Side-chain swaps in an antibody Fv directed at trigger factor

The target was the FKBP-type PPIase domain of trigger factor from Granulibacter bethesdensis.

Target sequence: GDFLTVDFVGKTDGVAFQGGTGTDMDVEIAGTGFIPGFSEQMEGLSVGETRVIDVTFPEEYGVPELAGKPAQFEITAKALKKAVAP

Starting Fv, with heavy (H:) and light (L:) chains each numbered sequentially: VH: QVQLQQSGPRLVRPSQTLSLTCAISGDSVDSAFTFWSWIRQSPSRGLEWLGRTLFFISWRNDYAVSVKSRITVNPDTSRNQFTLQLNSVTPEDTALYYCARAVLNVLGTGYALDYWGQGTLVTVSS VL: QSALTQPASVSGSPGQSITISCTGTSSEVKRLHYASWYQQHPDKAPKVLLYEVNKRPSGVSSRFSGSKSGNTASLTISGLQAEDQADYHCSSRLNSRTEVFGGGTKLTVL

A model of the two together, with the target as the first chain:
């Protein structure tokens, strides 16, 4: 229910890919619907911390050029938000 | 807010090319991880996904097998729109045509058609 | 014939719950991990209710819920209201590049 506000940079083969960078994105802690392994590697991330996580895009990923490919996301946690109605 | 405005002729003769335009406001046709799609609807077939265009590094088009030999979807960044061309039409192509958008969150796995145009009823008849 | 099969019609009374099924008829759609549901009122464009089986976009009532079992995805509408009378369409990915819709279900609220 709680959310972590993050900035992120996604890379394939060490290169940031178009659309893989975002700012001020709210990520639900223990949420569903993320790339496999994403939520697990976000465990224990503290506000102010930067962490590099490794994922593999699923084979059915909606952008075929990324489907099945390994990627790294550099995640910076900026704030913790408690669950609140919008 | 995103709006999709459709335009194009409502009557097309058999064997000709059906052409429709979907103008976009509140978003860009070359937005990352964004699919710009054409769907049609008829009483006999319901909703039928036809194809889409997306920009990732370069333009890519994906088409339903049933129309792949006849369809082209063209983005136009200067006018912020995308078009449907369907060649060699027959009366079976008579349908209500929609354009629609889907956005994939790069960190997520699912997406849906979240904004739709108003629809254009196209009749294919002599 | 569609790769996704829905009942042609379903009905229910105000306050009841109803379920609409969407069954994959080919191996390409059997998983239904990416099933989506759209509501369509007469003379209007479809509106997304659910995606990825059970995810609700912002602004969609919690009365709409989704599930899947085997090769069947289900949309459940609880607390049926007159305004729920509409056509309901399921869709799914065939692969990373293409999609398919079911034949649609007309819901009548009696």
């Amino acid at each position: 229910g709680d959310f972590l506000t993050v900035d992120f940079v996604g890379k394939t083969d060490g290169v940031a890919f178009q659309g893989g960078t975002g700012t001020d994105m709210d990520v639900e802690i223990a949420g569903t619907g993320f790339i496999p392994g994403f939520s697990e590697q976000m465990e224990g991330l503290s506000v102010g911390e930067t962490r590099v996580i490794d994922v593999t895009f699923p084979e059915e990923y909606g952008v075929p050029e990324l489907a099945g490919k390994p990627a790294q996301f550099e995640i910076t946690a900026k704030a913790l938000k408690k669950a609140v109605a919008p | 807010q995103v709006q999709l405005q459709q335009s194009g002729p409502r009557l097309v003769r058999p064997s000709q090319t059906l052409s429709l335009t979907c103008a976009i406001s509140g978003d860009s046709v070359d937005s990352a991880f964004t699919f710009w799609s054409w769907i049609r609807q008829s009483p006999s077939r319901g909703l039928e996904w036809l194809g889409r265009t997306l920009f990732f590094i370069s333009w890519r088009n994906d088409y339903a097998v049933s129309v792949k030999s006849r369809i082209t979807v063209n983005p136009d960044t200067s006018r912020n729109q995308f078009t449907l061309q369907l060649n060699s039409v027959t009366p079976e192509d008579t349908a209500l045509y929609y354009c629609a958008r889907a956005v994939l969150n790069v960190l997520g796995t699912g997406y849906a058609l979240d904004y739709w145009g108003q629809g254009t009823l196209v009749t294919v008849s002599s | 014939q569609s790769a996704l099969t829905q009942p042609a019609s379903v009905s229910g009374s105000p306050g009841q719950s109803i379920t609409i099924s969407c069954t994959g008829t080919s191996s390409e759609v059997k998983r239904l991990h990416y099933a989506s549901w759209y509501q369509q009122h007469p003379d209007k464009a479809p509106k997304v209710l659910l995606y990825e089986v059970n995810k609700r976009p912002s602004g969609v009532s919690s009365r709409f819920s989704g599930s899947k079992s085997g090769n069947t995805a289900s949309l459940t509408i609880s607390g049926l209201q007159a305004e729920d009378q509409a056509d309901y369409h399921c869709s799914s990915r065939l692969n990373s590049r293409t999609e398919v819709f079911g034949g649609g279900t007309k819901l009548t609220v009696l």

All structures and effects on binding described here were computational predictions, not laboratory measurements.

The first design carried L:R93L in CDR-L3, where L:Arg93 had hydrogen-bonded to the backbone of target Glu60. Predicted affinity decreased relative to the starting Fv, which remained the reference, the best design so far and the basis for the next. The leucine only grazed Glu60, probably because a shorter hydrocarbon side chain has no donor to offer a backbone carbonyl.

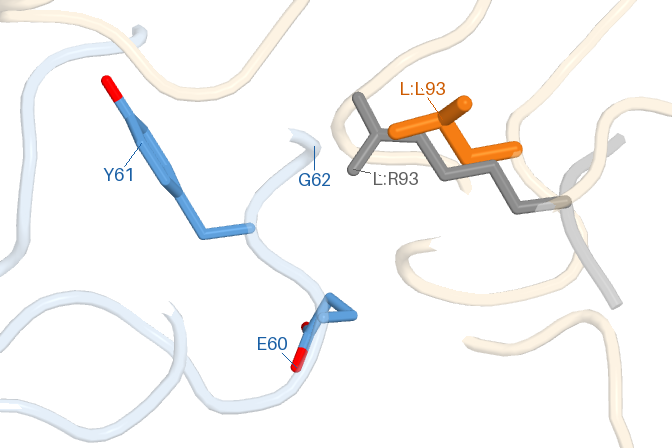
L:R93L near target Glu60, Tyr61 and Gly62, with the old side chain in gray, the new one in orange and target residues in blue. These views use one predicted model apiece and draw its polar contacts as dashes; a bond that most other predictions lack is treated as absent in the text.

The swap H:Y111S replaced a CDR-H3 tyrosine that had only brushed target Gly62. This design was a poorer predicted binder. The serine made no lasting contact, although H:Phe35 now met target Val63 and L:Ser96 met target Pro64. These contacts did not explain the loss; the ring may have helped to support its loop.

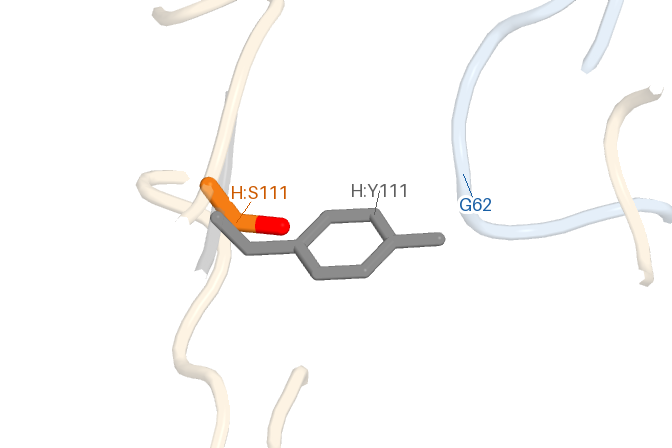
H:Y111S beside target Gly62.

In CDR-L3, L:S96F put an aromatic ring in place of a serine lying against target Glu60. The swap was predicted to be tolerated, with no clear change, and was not kept. The phenylalanine still rested on Glu60, while L:Tyr34 gained a hydrogen bond to that residue and H:Ala32 settled against target Gln18. The position apparently had room for bulk without rewarding it.

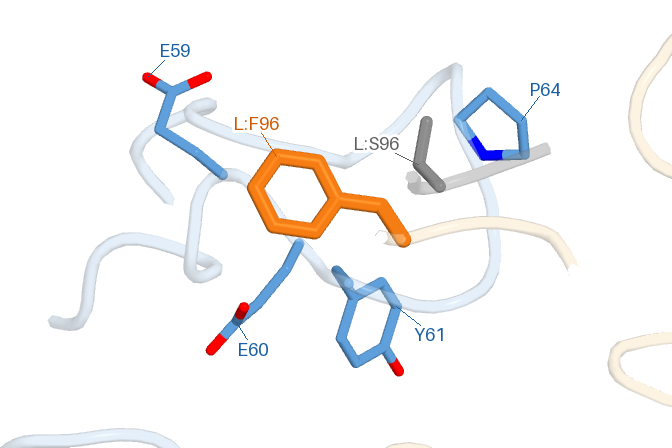
L:S96F with target Glu59, Glu60, Tyr61 and Pro64.

The next design carried H:L107K in CDR-H3. H:Leu107 had sat among target Phe8, Met25, Phe38 and Phe73, its backbone hydrogen-bonded to that of target Ile35. Predicted affinity fell sharply. The variant could not be placed reliably on the target, so its contacts were unknown. A likely cause was the cost of burying a charge in a hydrophobic pocket.

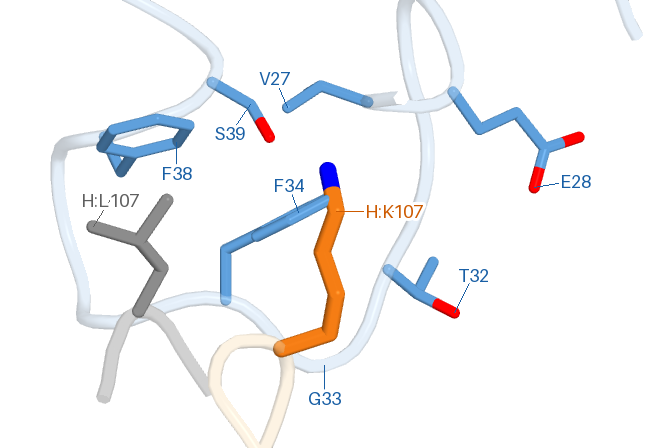
H:L107K laid onto the reference pose, near target residues including Val27, Phe34 and Phe38.

In CDR-H1, H:A32D changed an alanine that had made only glancing contact with target Gln18 and Gly19. This design was expected to be a stronger binder and became the reference. The aspartate hydrogen-bonded to Gln18 and lay against Gly19. Its carboxylate probably supplied the reach and the acceptor needed to engage the glutamine, both of which a methyl group lacks.

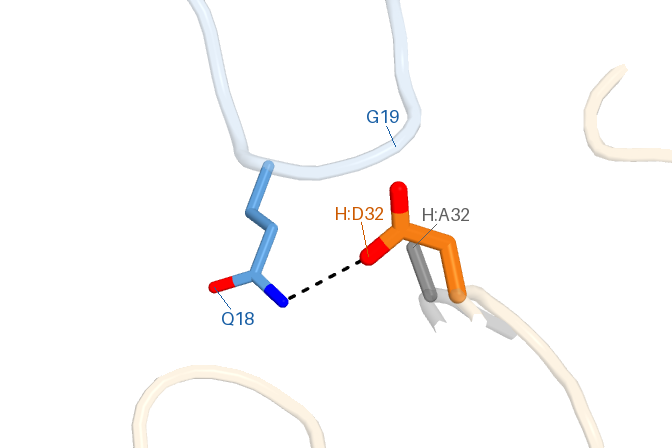
H:A32D beside target Gln18 and Gly19.

With H:Asp32 in place, H:R52Y and L:R93Y were made together. H:Arg52 in CDR-H2 had hydrogen-bonded to the backbone of target Gly62, and L:Arg93 to that of target Glu60. The pair was predicted to be damaging. H:Tyr52 scarcely reached Gly62, while L:Tyr93 lay against it. H:Asp32 fitted more closely against target Gln18, but contacts from H:Phe55 to Gln18 and H:Thr109 to target Pro58 disappeared, as did the L:Lys55 hydrogen bond to target Thr32. Loss of the arginines' bonds was a plausible cause, though their shares could not be separated.

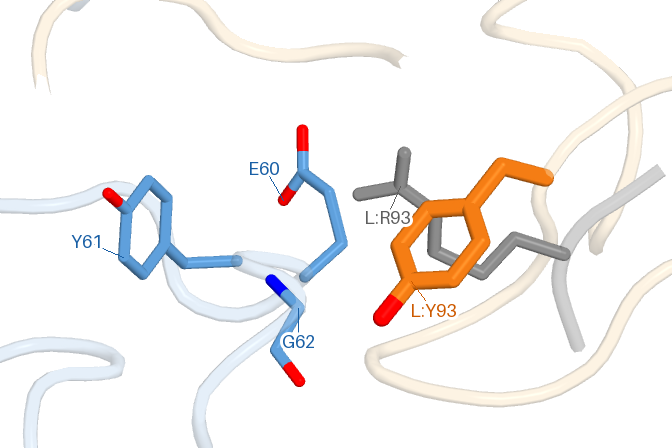
L:R93Y, from the paired swap, with target Glu60, Tyr61 and Gly62.

Another design combined H:D32I and H:F35L in CDR-H1. The aspartate had engaged target Gln18 and Gly19, and the phenylalanine had rested on target Gly62. The result was a much poorer predicted binder. H:Ile32 touched Gln18 without a hydrogen bond, and H:Leu35 hardly reached Gly62. H:Phe33 also left target Tyr61 and H:Phe55 left Gln18, although L:Glu52 met target Gly33. Removing a polar bond and a ring together may have loosened the seating of the loop.

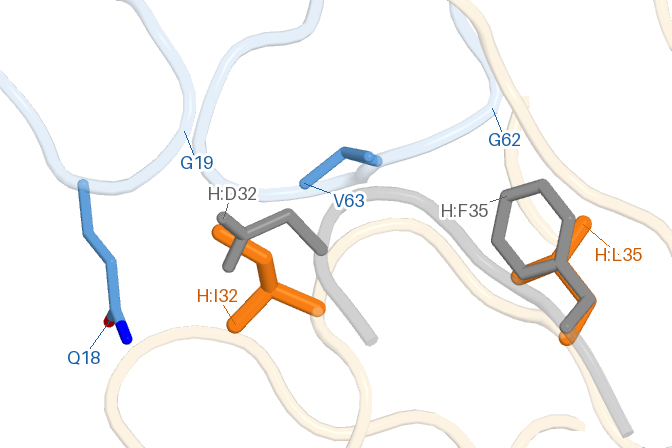
H:D32I and H:F35L with target Gln18, Gly19, Gly62 and Val63.

H:Y111T was then paired with L:R97N in CDR-L3. The tyrosine had skimmed target Gly62, and the arginine had lain against target Pro64. Predicted affinity decreased. H:Thr111 had no stable contact, L:Asn97 only grazed Pro64, and H:Thr109 parted from target Pro58. Asparagine may have been too short and polar to cover the proline, but removing H:Tyr111 had already been unfavorable alone and could have accounted for the result.

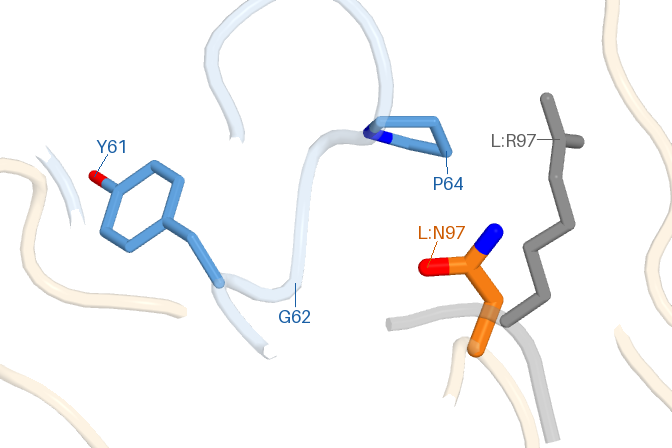
L:R97N with target Tyr61, Gly62 and Pro64.

The swap H:V106P altered a CDR-H3 valine that had contacted target Phe8 and Phe17 and hydrogen-bonded through its backbone to target Tyr61. This design was expected to be a weaker binder. The proline retained only Phe8, while L:Arg31 picked up target Glu60. Proline has no amide hydrogen and restricts the backbone, which could explain both the missing bond and the poorer fit among the rings.

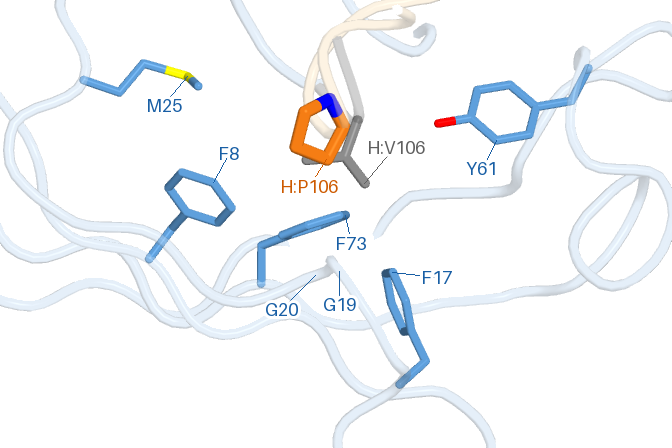
H:V106P among target residues including Phe8, Phe17, Tyr61 and Phe73.

L:S96A removed the hydroxyl from a serine that, in this reference, touched target Glu60 and Pro64. Predicted affinity was essentially unchanged, and the serine was retained. The alanine kept only the Glu60 contact, and H:Thr109 lost target Pro58. Taken with the earlier phenylalanine, this suggested that neither size nor the hydroxyl mattered much here.

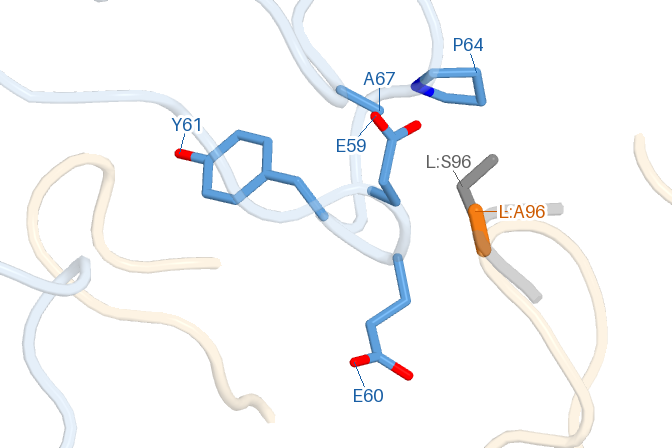
L:S96A near target residues including Glu60, Tyr61 and Pro64.

The following design joined H:F55Y in CDR-H2 to L:R93S. H:Phe55 had leaned on target Gln18, and L:Arg93 had bonded to the backbone of target Glu60. It was a poorer predicted binder. The tyrosine made only slight contact with Gln18, and the serine had no persistent partner. The H:Thr109 contact with target Pro58 and the L:Lys55 bond to target Thr32 were also lost. The missing arginine may have been sufficient cause, leaving the effect of the added hydroxyl unresolved.

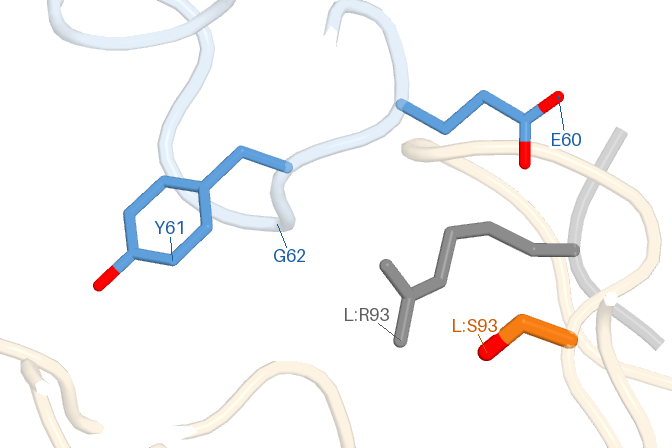
L:R93S with target Glu60, Tyr61 and Gly62.

H:R52S, made alone, shortened the arginine that had hydrogen-bonded to the backbone of target Gly62. The swap was predicted to be damaging. The serine did not hold the target, and although H:Leu54 reached target Val63, the bonds from L:Arg93 to target Glu60 and L:Lys55 to target Thr32 disappeared. H:Arg52 therefore seemed to help position the target for the light chain as well as making its own bond.

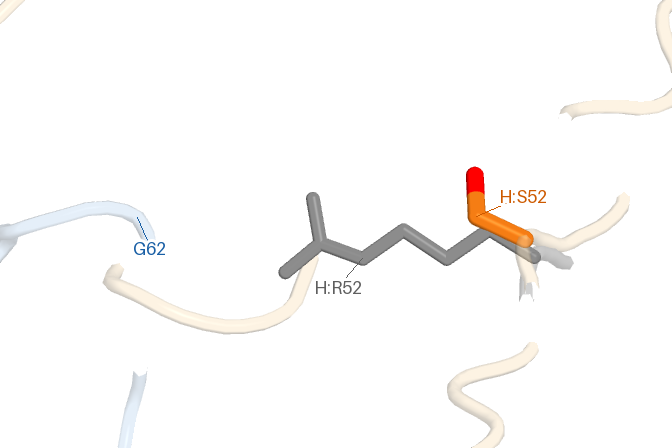
H:R52S beside target Gly62.

L:R93Y was next examined by itself, again replacing the donor to the backbone of target Glu60. Predicted affinity decreased greatly. The tyrosine merely brushed Glu60, L:Tyr34 lost its contact there, and H:Thr109 left target Pro58. Like leucine and serine, tyrosine apparently could not reproduce the bond made by the long, flexible arginine. The contacts did not establish why the loss had been milder alongside H:R52Y.

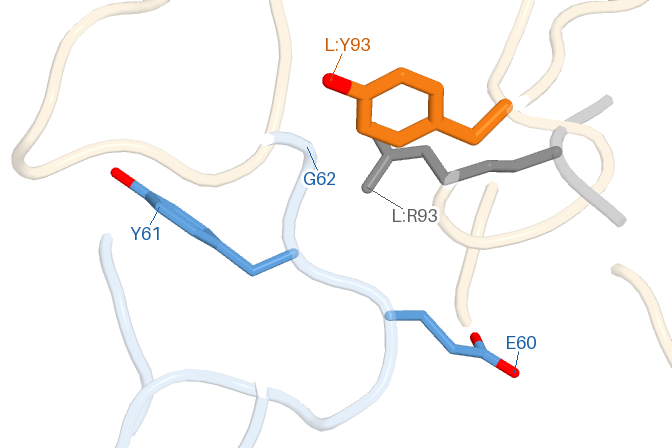
L:R93Y alone, with target Glu60, Tyr61 and Gly62.

In the same loop, L:R97I exchanged the arginine lying against target Pro64 for a branched hydrophobic residue. This design was expected to be a much stronger binder and became the reference, now carrying H:A32D and L:R97I. The isoleucine stayed on Pro64. Elsewhere H:Phe35 gained target Val63 and H:Asn105 gained target Met25, while H:Thr109 lost target Ile35. A compact nonpolar side chain probably suited the proline ring better than charged arginine or polar asparagine, although the modest contact changes did not fully explain so large a gain.

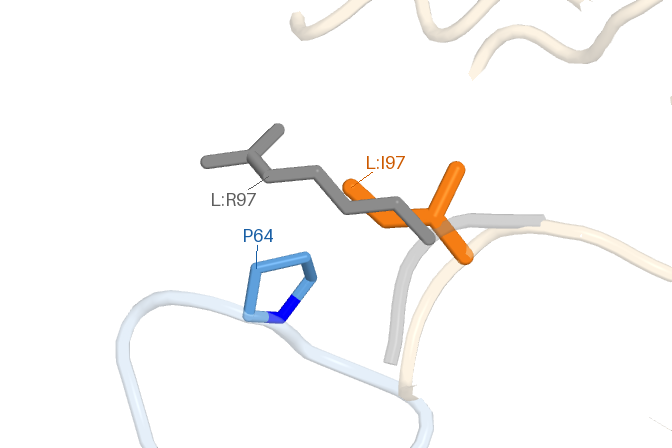
L:R97I beside target Pro64.

H:R60L in CDR-H2 and L:K55T in CDR-L2 were introduced on this background. H:Arg60 had touched target Pro64 and formed a salt bridge with target Glu65, while L:Lys55 had hydrogen-bonded to the backbone and side chain of target Thr32. The combination was predicted to be severely damaging. The leucine only skimmed Glu65, and the threonine found no stable partner. H:Leu54 gained target Val63, but H:Asn105 lost target Met25. Losing polar links on separate parts of the site was the likely cause, though neither swap was tested alone.

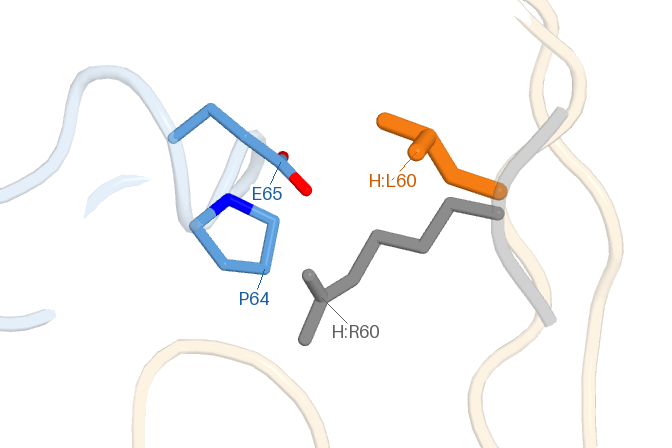
H:R60L with target Pro64 and Glu65.

H:L54Y in CDR-H2 was combined with H:G108R in CDR-H3. The leucine had lightly touched target Val63, and the glycine had made faint contact with target Gly33, Phe34, Ile35 and Tyr61. Predicted affinity increased, and both swaps entered the reference. H:Tyr54 lay against target Glu65 and hydrogen-bonded to it, while H:Arg108 bonded to the backbone of target Thr32 and rested on Gly33 and Phe34. H:Arg60 also packed against Glu65, and H:Val106 reached target Phe57 and Phe73, whereas H:Phe33 and H:Phe56 left target Phe17 and H:Phe35 left target Gly62. Longer side chains bearing donors plausibly turned loose approaches into specific contacts, but the gain could be assigned only to the pair.

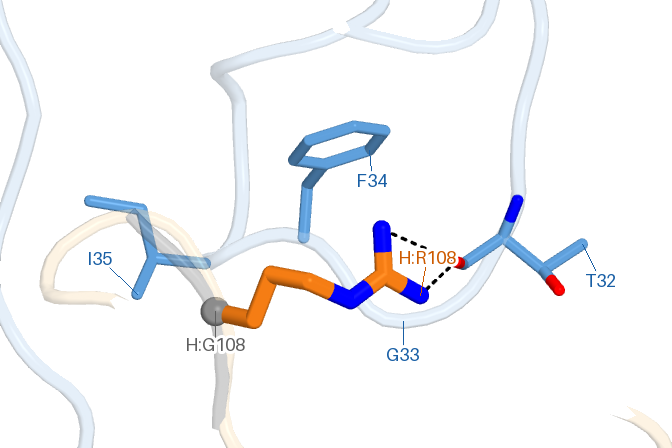
H:G108R with target Thr32, Gly33, Phe34 and Ile35.

This design, carrying H:A32D, H:L54Y, H:G108R and L:R97I, was the best overall. It was a far better predicted binder than the starting Fv, and its interface was modelled with confidence.

Final sequence: VH: QVQLQQSGPRLVRPSQTLSLTCAISGDSVDSDFTFWSWIRQSPSRGLEWLGRTYFFISWRNDYAVSVKSRITVNPDTSRNQFTLQLNSVTPEDTALYYCARAVLNVLRTGYALDYWGQGTLVTVSS VL: QSALTQPASVSGSPGQSITISCTGTSSEVKRLHYASWYQQHPDKAPKVLLYEVNKRPSGVSSRFSGSKSGNTASLTISGLQAEDQADYHCSSRLNSITEVFGGGTKLTVL

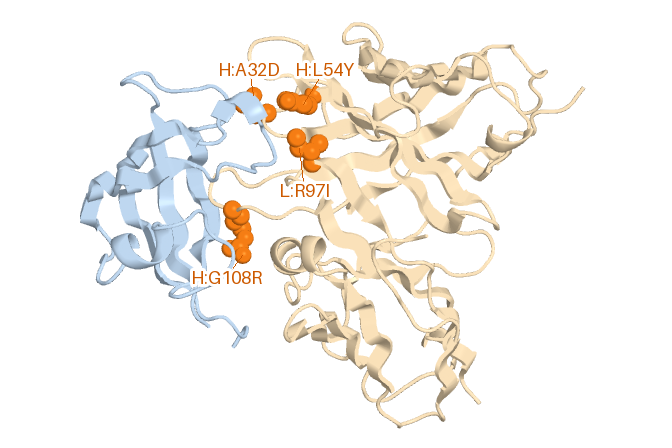
The final complex, with the target in pale blue, the binder in pale orange and side chains that differ from the start as orange spheres.

The predictions favored a binder that filled the target's aromatic pocket with the aliphatic side chains of H:Val106 and H:Leu107, while the CDR-H3 backbone bonded to target Tyr61, Ile35 and Gly33. Beside the pocket, the rings of H:Phe33, H:Phe35 and H:Phe56 covered the surface around target Val63, and nonpolar L:Ile97 on target Pro64 gave the largest predicted gain. Around these nonpolar contacts, the predictions favored polar side chains able to reach a partner: H:Asp32 for target Gln18, H:Arg52 for the backbone of target Gly62, and L:Arg93, although its bond to target Glu60 was not evident in the final model. Paired swaps gave less direct support to H:Tyr54 and H:Arg60 at target Glu65, H:Arg108 at target Thr32, and L:Lys55, which ended in a salt bridge with target Glu28.

L:Ser96 could be made smaller or larger with little predicted effect. The changes to avoid, according to the predictions, were a charge in place of H:Leu107, proline in place of H:Val106, a small residue in place of H:Tyr111, and replacement of the long basic side chains that hydrogen-bonded to the target's backbone.